Scientist: The target is a DUF2795 domain-containing protein from Intrasporangiaceae: MTDEEVRRMTMVHPAPGTTGDRADGSLAADLADLRLVLADQSFPARQDDLIAACLGRGTPSRLCCRLAKLSREAVYDDLGQVLADVEAAALATG

The starting binder is a nanobody: DVQLQASGGGSVQAGGSLRLSCVASQNLSASYPRGWYRQVPGSQRERVALIGNSITYYAGSVEGRFTISRDNAKNSIYLQMNNLKPEDSAVYYCRAWGGGDYWGQGTQVTVSS

This is the structural model for those sequences.
């Protein structure tokens, strides 16, 4: 593991008024952001690991809330499994 | 098939600016992030700037100088490159990915000192 990977990317939030859909907190939009937030996440991972990555630098709390709805007991082997469960949780609309 | 078309490269002196554009031939899912990558011959392609919906990431070497933006109405992303340095010289590629993975053909940026 190289130190270079630890310092590669810095999150910068876009200006708030850039979307036509106001709360563009739709599932599809959040999945795009989650793919970026979790891009360098190591697997296997549990919810705690994912939330820790999400709570990193400046991530909107909405995205962390999506991850907080996942099962504490699940162990994920890759990002695709995580996003599938985020999608399933959103459809349950609890 | 989806094609990404990158443009806007060219030659500029150090300290100058360029704006890269990338247009998709079809509307891609909002769940697909987009990005700009660059490659110098003999090196691996590296991430330069990435954009989701409300989140952007920048390589440390370009932060504060480059700005990625996205215009969904035009199926386009942009990279504004200010205060260019010779080490920014590379072929720049745009990418969109998610369920599929799409790359542009690249546009050359050359910065002379």
């Amino acid at each position: 593991m190289t130190d270079e990977e630890v310092r590669r990317m810095t999150m910068v939030h876009p200006a708030p008024g850039t979307t036509g859909d106001r709360a563009d907190g739709s599932l599809a939009a959040d999945l795009a952001d989650l793919r970026l937030v979790l891009a360098d996440q190591s697997f296997p991972a549990r919810q705690d690991d994912l939330i820790a990555a999400c709570l990193g630098r400046g991530t909107p709390s909405r995205l962390c809330c999506r991850l907080a709805k996942l099962s504490r007991e699940a162990v994920y082997d890759d990002l695709g499994q995580v996003l599938a469960d985020v999608e399933a949780a959103a459809l349950a609309t609890g | 098939d989806v094609q990404l078309q990158a443009s806007g490269g060219g030659s500029v002196q150090a300290g100058g600016s360029l704006r890269l554009s990338c247009v998709a031939s079809q509307n891609l899912s909002a769940s697909y992030p987009r990005g700009w990558y660059r490659q110098v011959p003999g090196s691996q392609r590296e991430r330069v700037a990435l954009i989701g919906n409300s989140i952007t990431y920048y390589a440390g070497s370009v932060e504060g100088r480059f700005t990625i933006s996205r215009d969904n109405a035009k199926n386009s992303i942009y990279l504004q490159m200010n205060n260019l340095k010779p080490e920014d010289s590379a072929v720049y590629y745009c990418r969109a990915w998610g369920g599929g993975d799409y790359w542009g053909q690249g546009t050359q940026v050359t910065v002379s000192s």

Where do they meet, numbering each chain sequentially rather than by an antibody scheme?

Colleague: The binder's CDR2 lies along the target loop from M9 to V12 and against helical residues D33 and L36. CDR1 meets target A28, A32 and R35, while framework R47 forms a salt bridge with target D40. All the structures and outcomes here are computed predictions, not measurements.

Scientist: What happens with G52T and I55T in CDR2?

Colleague: The variant ranks worse than the start. Binder G52 grazes target A32, D33 and L36, while I55 rests against M11 and D33. Threonine may crowd the first position or supply too little hydrophobic surface at the second, but the variant has no reliable pose to confirm either.

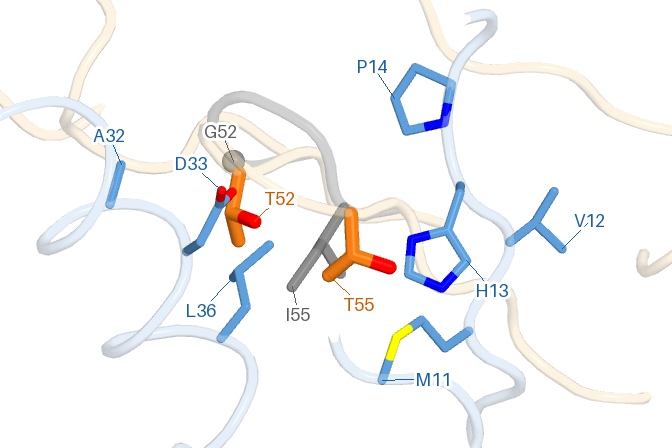
G52T and I55T are overlaid on the earlier pose near target M11, D33 and L36, with old side chains gray, new ones orange and target residues blue. Here and below, any dashes link polar atoms that lie close in one sampled model; the discussion ignores those that don't recur across predictions.

Scientist: And L50I, Y57S and A59M, also in CDR2?

Colleague: Together they are predicted to impair binding. Binder L50 and Y57 cover target M9 and L36, with Y57 also reaching M11 and V37, while A59 only brushes M9. The new placement is uncertain, though serine could leave that hydrophobic patch uncovered.

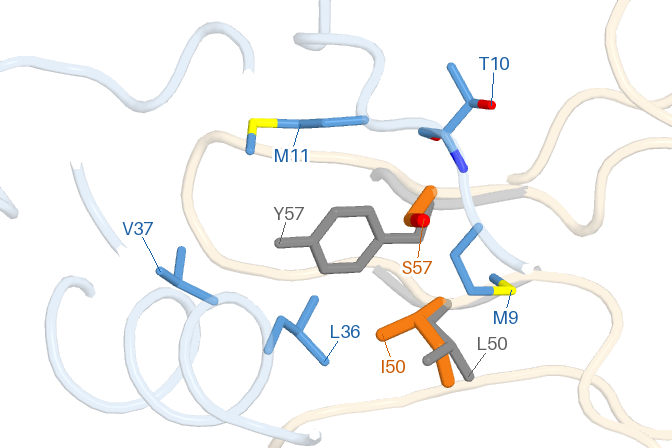
Y57S and L50I are overlaid on the earlier pose beside target M9, M11 and L36.

Scientist: How about S31Y in CDR1 with G52W?

Colleague: That pair is predicted to be harmful, so the start remains the working design. Binder S31 touches target A28, and G52 lies near the same helical face. Aromatic rings may not fit there, although no dependable pose emerges.

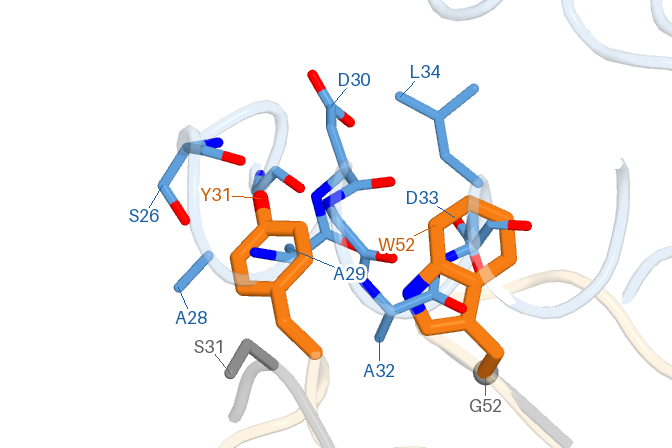
G52W and S31Y are overlaid on the earlier pose near target A28, A32 and D33.

Scientist: What about P33L in CDR1 and S54T in CDR2?

Colleague: This variant ranks far better and becomes the working design. Binder L33 keeps proline's contacts with target R35 and L36 but loses A32. T54 retains serine's hydrogen bonds to target D33, adds one to R62, pairs with the A15 backbone and touches A23. Threonine keeps the hydroxyl while adding a methyl, which may help seat the loop. However, the pose shifts, moving binder I55 from target M11 to V12 and L36, and neither mutation is tested alone.

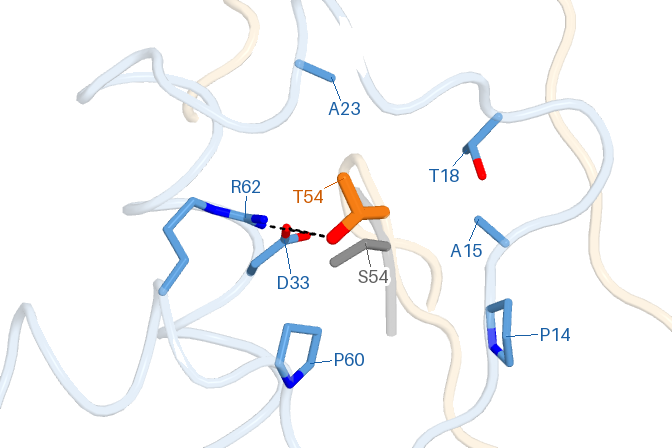
S54T is shown with target A15, A23, D33 and R62.

Scientist: From there, what do N53V and Y57V do in CDR2?

Colleague: They are expected to reduce affinity sharply. Binder N53 touches target A29 and makes a backbone hydrogen bond to D33, while Y57 now lies against T10 and L36. The variant cannot be placed reliably, so the cause is unclear.

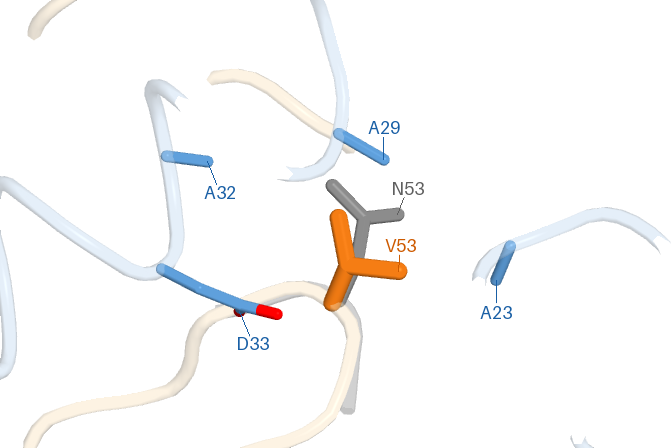
N53V is overlaid on the earlier pose near target A29 and D33.

Scientist: And Y32F in CDR1 with T54M?

Colleague: That ranks far worse. Binder position 32 moves from skimming target A32 to touching D78 and G80, and M54 lands by A74 and D85. Methionine lacks the hydroxyl that bonds to target D33 and R62, which may explain the displacement.

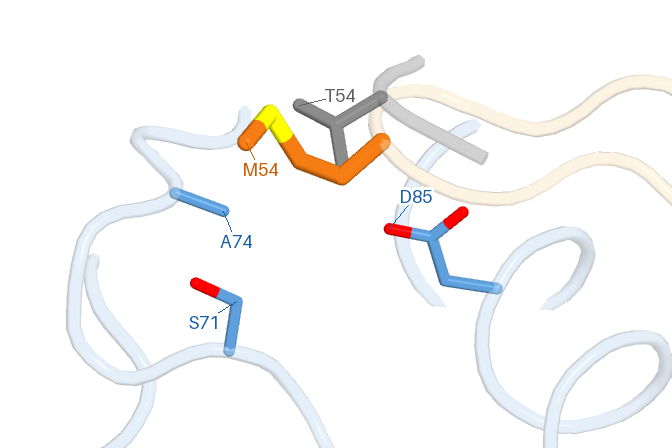
T54M is shown near target S71, A74 and D85, with the old binder overlaid on the new pose.

Scientist: Suppose N53V and Y57V come with neighboring Y58F?

Colleague: The combination is predicted to be very harmful. Binder Y58 rests against target H13, and phenylalanine keeps its ring without the hydroxyl. That does not rescue the valine pair, and no trustworthy pose shows why.

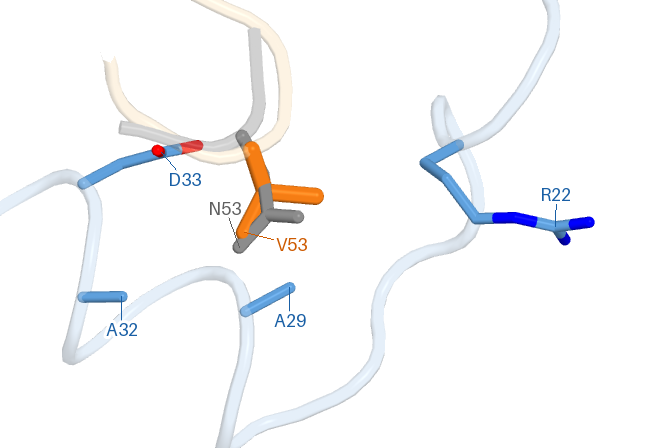
N53V is shown with target R22, A29, A32 and D33.

Scientist: What of N53T and T56M, both in CDR2?

Colleague: They are predicted to impair binding greatly. Binder N53 sits by target A29 and D33, while T56 touches A15 and bonds to the H13 backbone through both its backbone and its hydroxyl. Methionine might be too long for that close pairing, but the new contacts are uncertain.

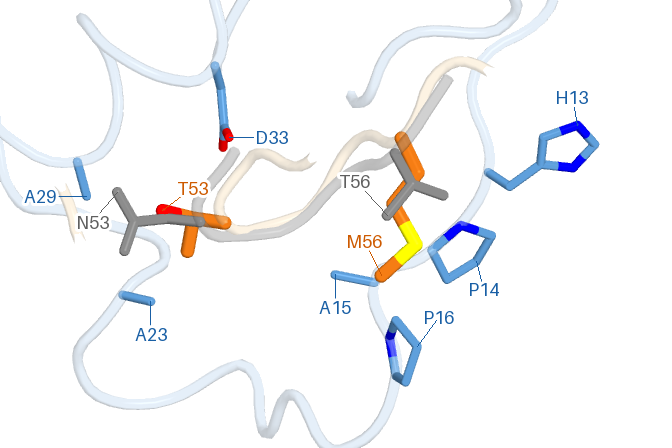
N53T and T56M are overlaid on the earlier pose near target H13, A15, A29 and D33.

Scientist: How does Y57H fare with G98D in CDR3?

Colleague: It ranks worse. Binder D98 gains a backbone hydrogen bond to target R35, which glycine only grazes. But the pose is different, with position 57 leaving target T10 and L36 for L91 and A92. The more polar histidine may suit the original patch less well.

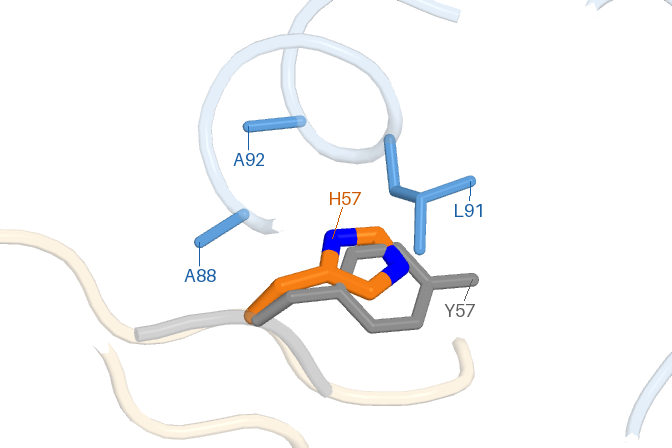
Y57H is shown near target A88, L91 and A92, with the old binder overlaid on the new pose.

Scientist: And G52H with the CDR3 mutation W97Y?

Colleague: A large drop in affinity is expected. Binder W97 lies against target R35 and L79, and G52 skims D33 and L36. No convincing pose results, as with the other replacements of G52. That suggests little room there, though each comes with another mutation.

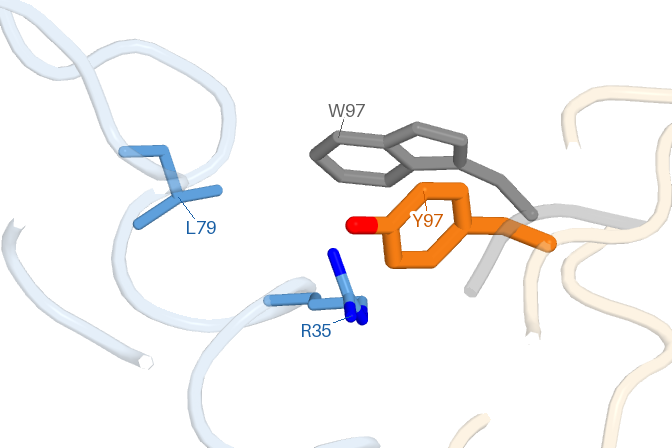
W97Y is overlaid on the earlier pose beside target R35 and L79.

Scientist: What about L33A, Y57V and Y58N?

Colleague: They are predicted to be helpful, and all enter the working design. Binder A33 keeps target R35 but releases L36. V57 holds L36 and trades T10 for M9 and V12, a hydrophobic setting suited to valine. Position 58 exchanges packing against target H13 for backbone pairing with T10, and binder R47 and L50 gain contact with M9. Since Y57V also appears in much poorer variants, its effect seems to depend on its companions.

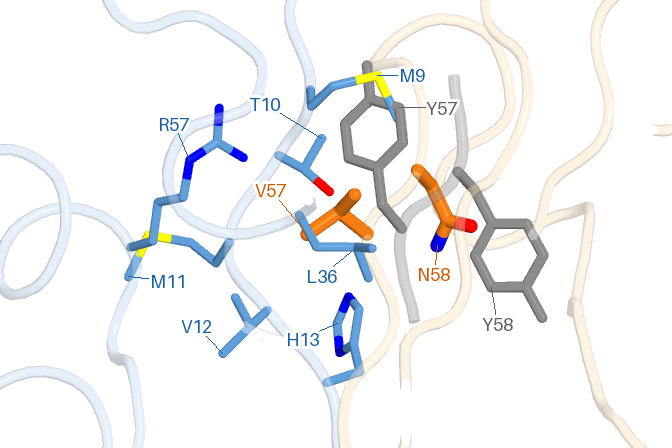
Y57V and Y58N are shown with target M9, T10, V12 and L36.

Scientist: What follows from A30I, T56F and G98W, one in each CDR?

Colleague: The variant ranks far worse. Binder A30 touches target A28, T56 pairs with H13 and meets A15, and G98 lies near R35. Each mutation adds bulk, so crowding is plausible, but there is no reliable pose to check.

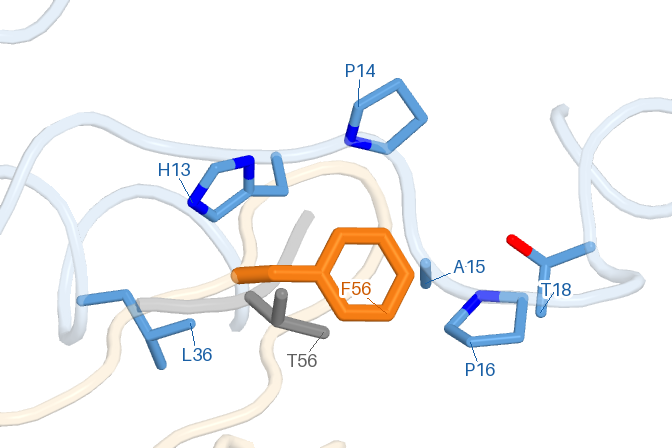
T56F is overlaid on the earlier pose near target H13, P14 and A15.

Scientist: And I51F with I55F in CDR2?

Colleague: These are predicted to be strongly harmful. Binder position 51 still touches target A15. F55 keeps V12 and P60 but swaps D33 and L36 for V37 and T59. Elsewhere, binder N58 and E63 lose hydrogen bonds to target T10, and G60 loses its pairing with R8. The rings may pry the binder away from that loop.

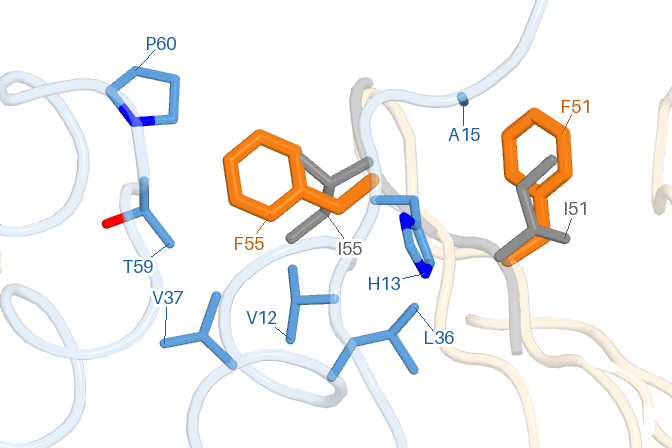
I55F and I51F are shown with target V12, A15, V37 and P60.

Scientist: How do S31G and Y32T do in CDR1?

Colleague: They are predicted to be harmless, ranking about the same, and are not carried forward. Binder G31 gives up serine's packing against target A28 and L31 and its backbone bond to R35. T32, like tyrosine, hardly reaches A32. Gains elsewhere, including a backbone bond from binder G98 to target R35, may compensate.

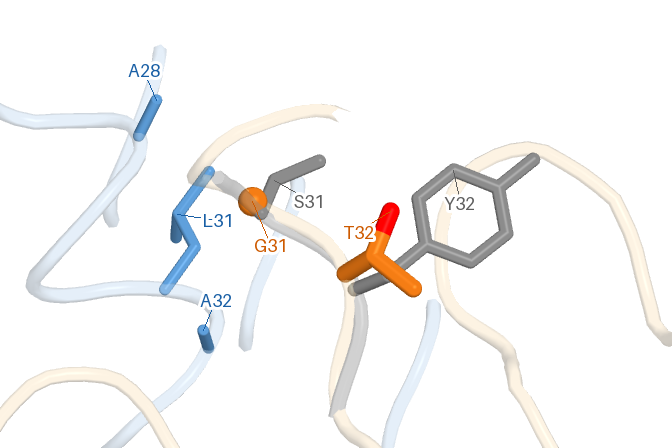
S31G and Y32T are shown with target A28, L31 and A32.

Scientist: What about N53V with W97E?

Colleague: This pair is predicted to improve binding and joins the working design. Binder W97 by now only brushes target R35, whereas E97 lies against it and forms a salt bridge. Binder G98 also bonds to R35 as S31 lets go. V53 preserves asparagine's contact with target A29 and its backbone bond to D33. Charge pairing is a plausible source of the gain, but no variant isolates it.

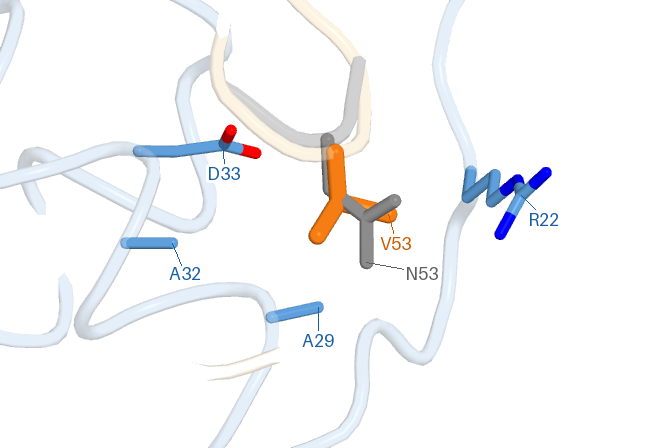
N53V is shown beside target A29, A32 and D33.

Scientist: And S31K with L50V?

Colleague: They are expected to reduce affinity substantially. Binder S31 sits against target A28, and L50 covers M9 and L36. Lysine may be crowded or repelled by target R35, and valine may fall short of the patch. Both ideas are tentative without a dependable pose.

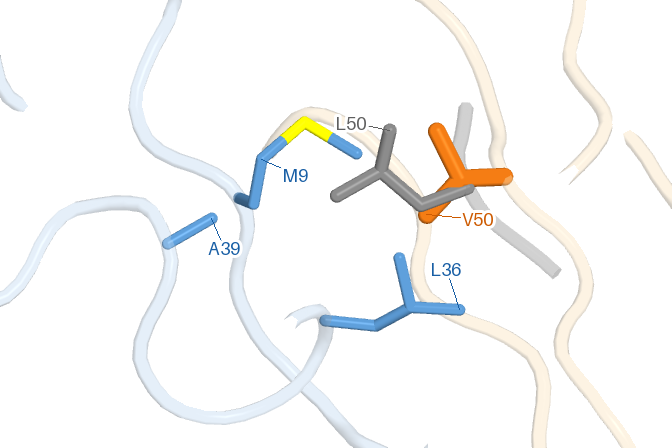
L50V is shown with target M9, L36 and A39.

Scientist: Which design is best overall?

Colleague: The one carrying P33A, N53V, S54T, Y57V, Y58N and W97E, which ranks far better than the start and has a confidently predicted interface. Its sequence is: DVQLQASGGGSVQAGGSLRLSCVASQNLSASYARGWYRQVPGSQRERVALIGVTITVNAGSVEGRFTISRDNAKNSIYLQMNNLKPEDSAVYYCRAEGGGDYWGQGTQVTVSS

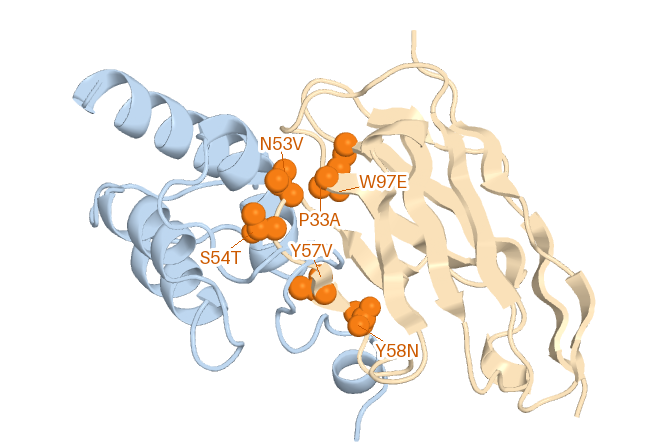
The whole final complex shows the target in pale blue and the binder in pale orange, with side chains that differ from the start as orange spheres.

Scientist: So what does this target want from a binder?

Colleague: The predictions favor an interface carried by CDR2, with binder T54, T56 and N58 pairing with the target backbone at A15, H13 and T10. They favor a small hydroxyl side chain at 54 for target D33 and R62, and aliphatic L50, I55 and V57 over target M9, V12 and L36. Complementary charges flank this core, with binder R47 meeting target D40, E46 meeting R7, and E97 meeting R35.

Because the mutations come in groups, single-position lessons remain inferences. Still, the predictions favor keeping glycine at binder position 52 and leucine at 50, and avoiding bulky residues at 31, 54 and 56, paired phenylalanines at 51 and 55, and serine or histidine at 57.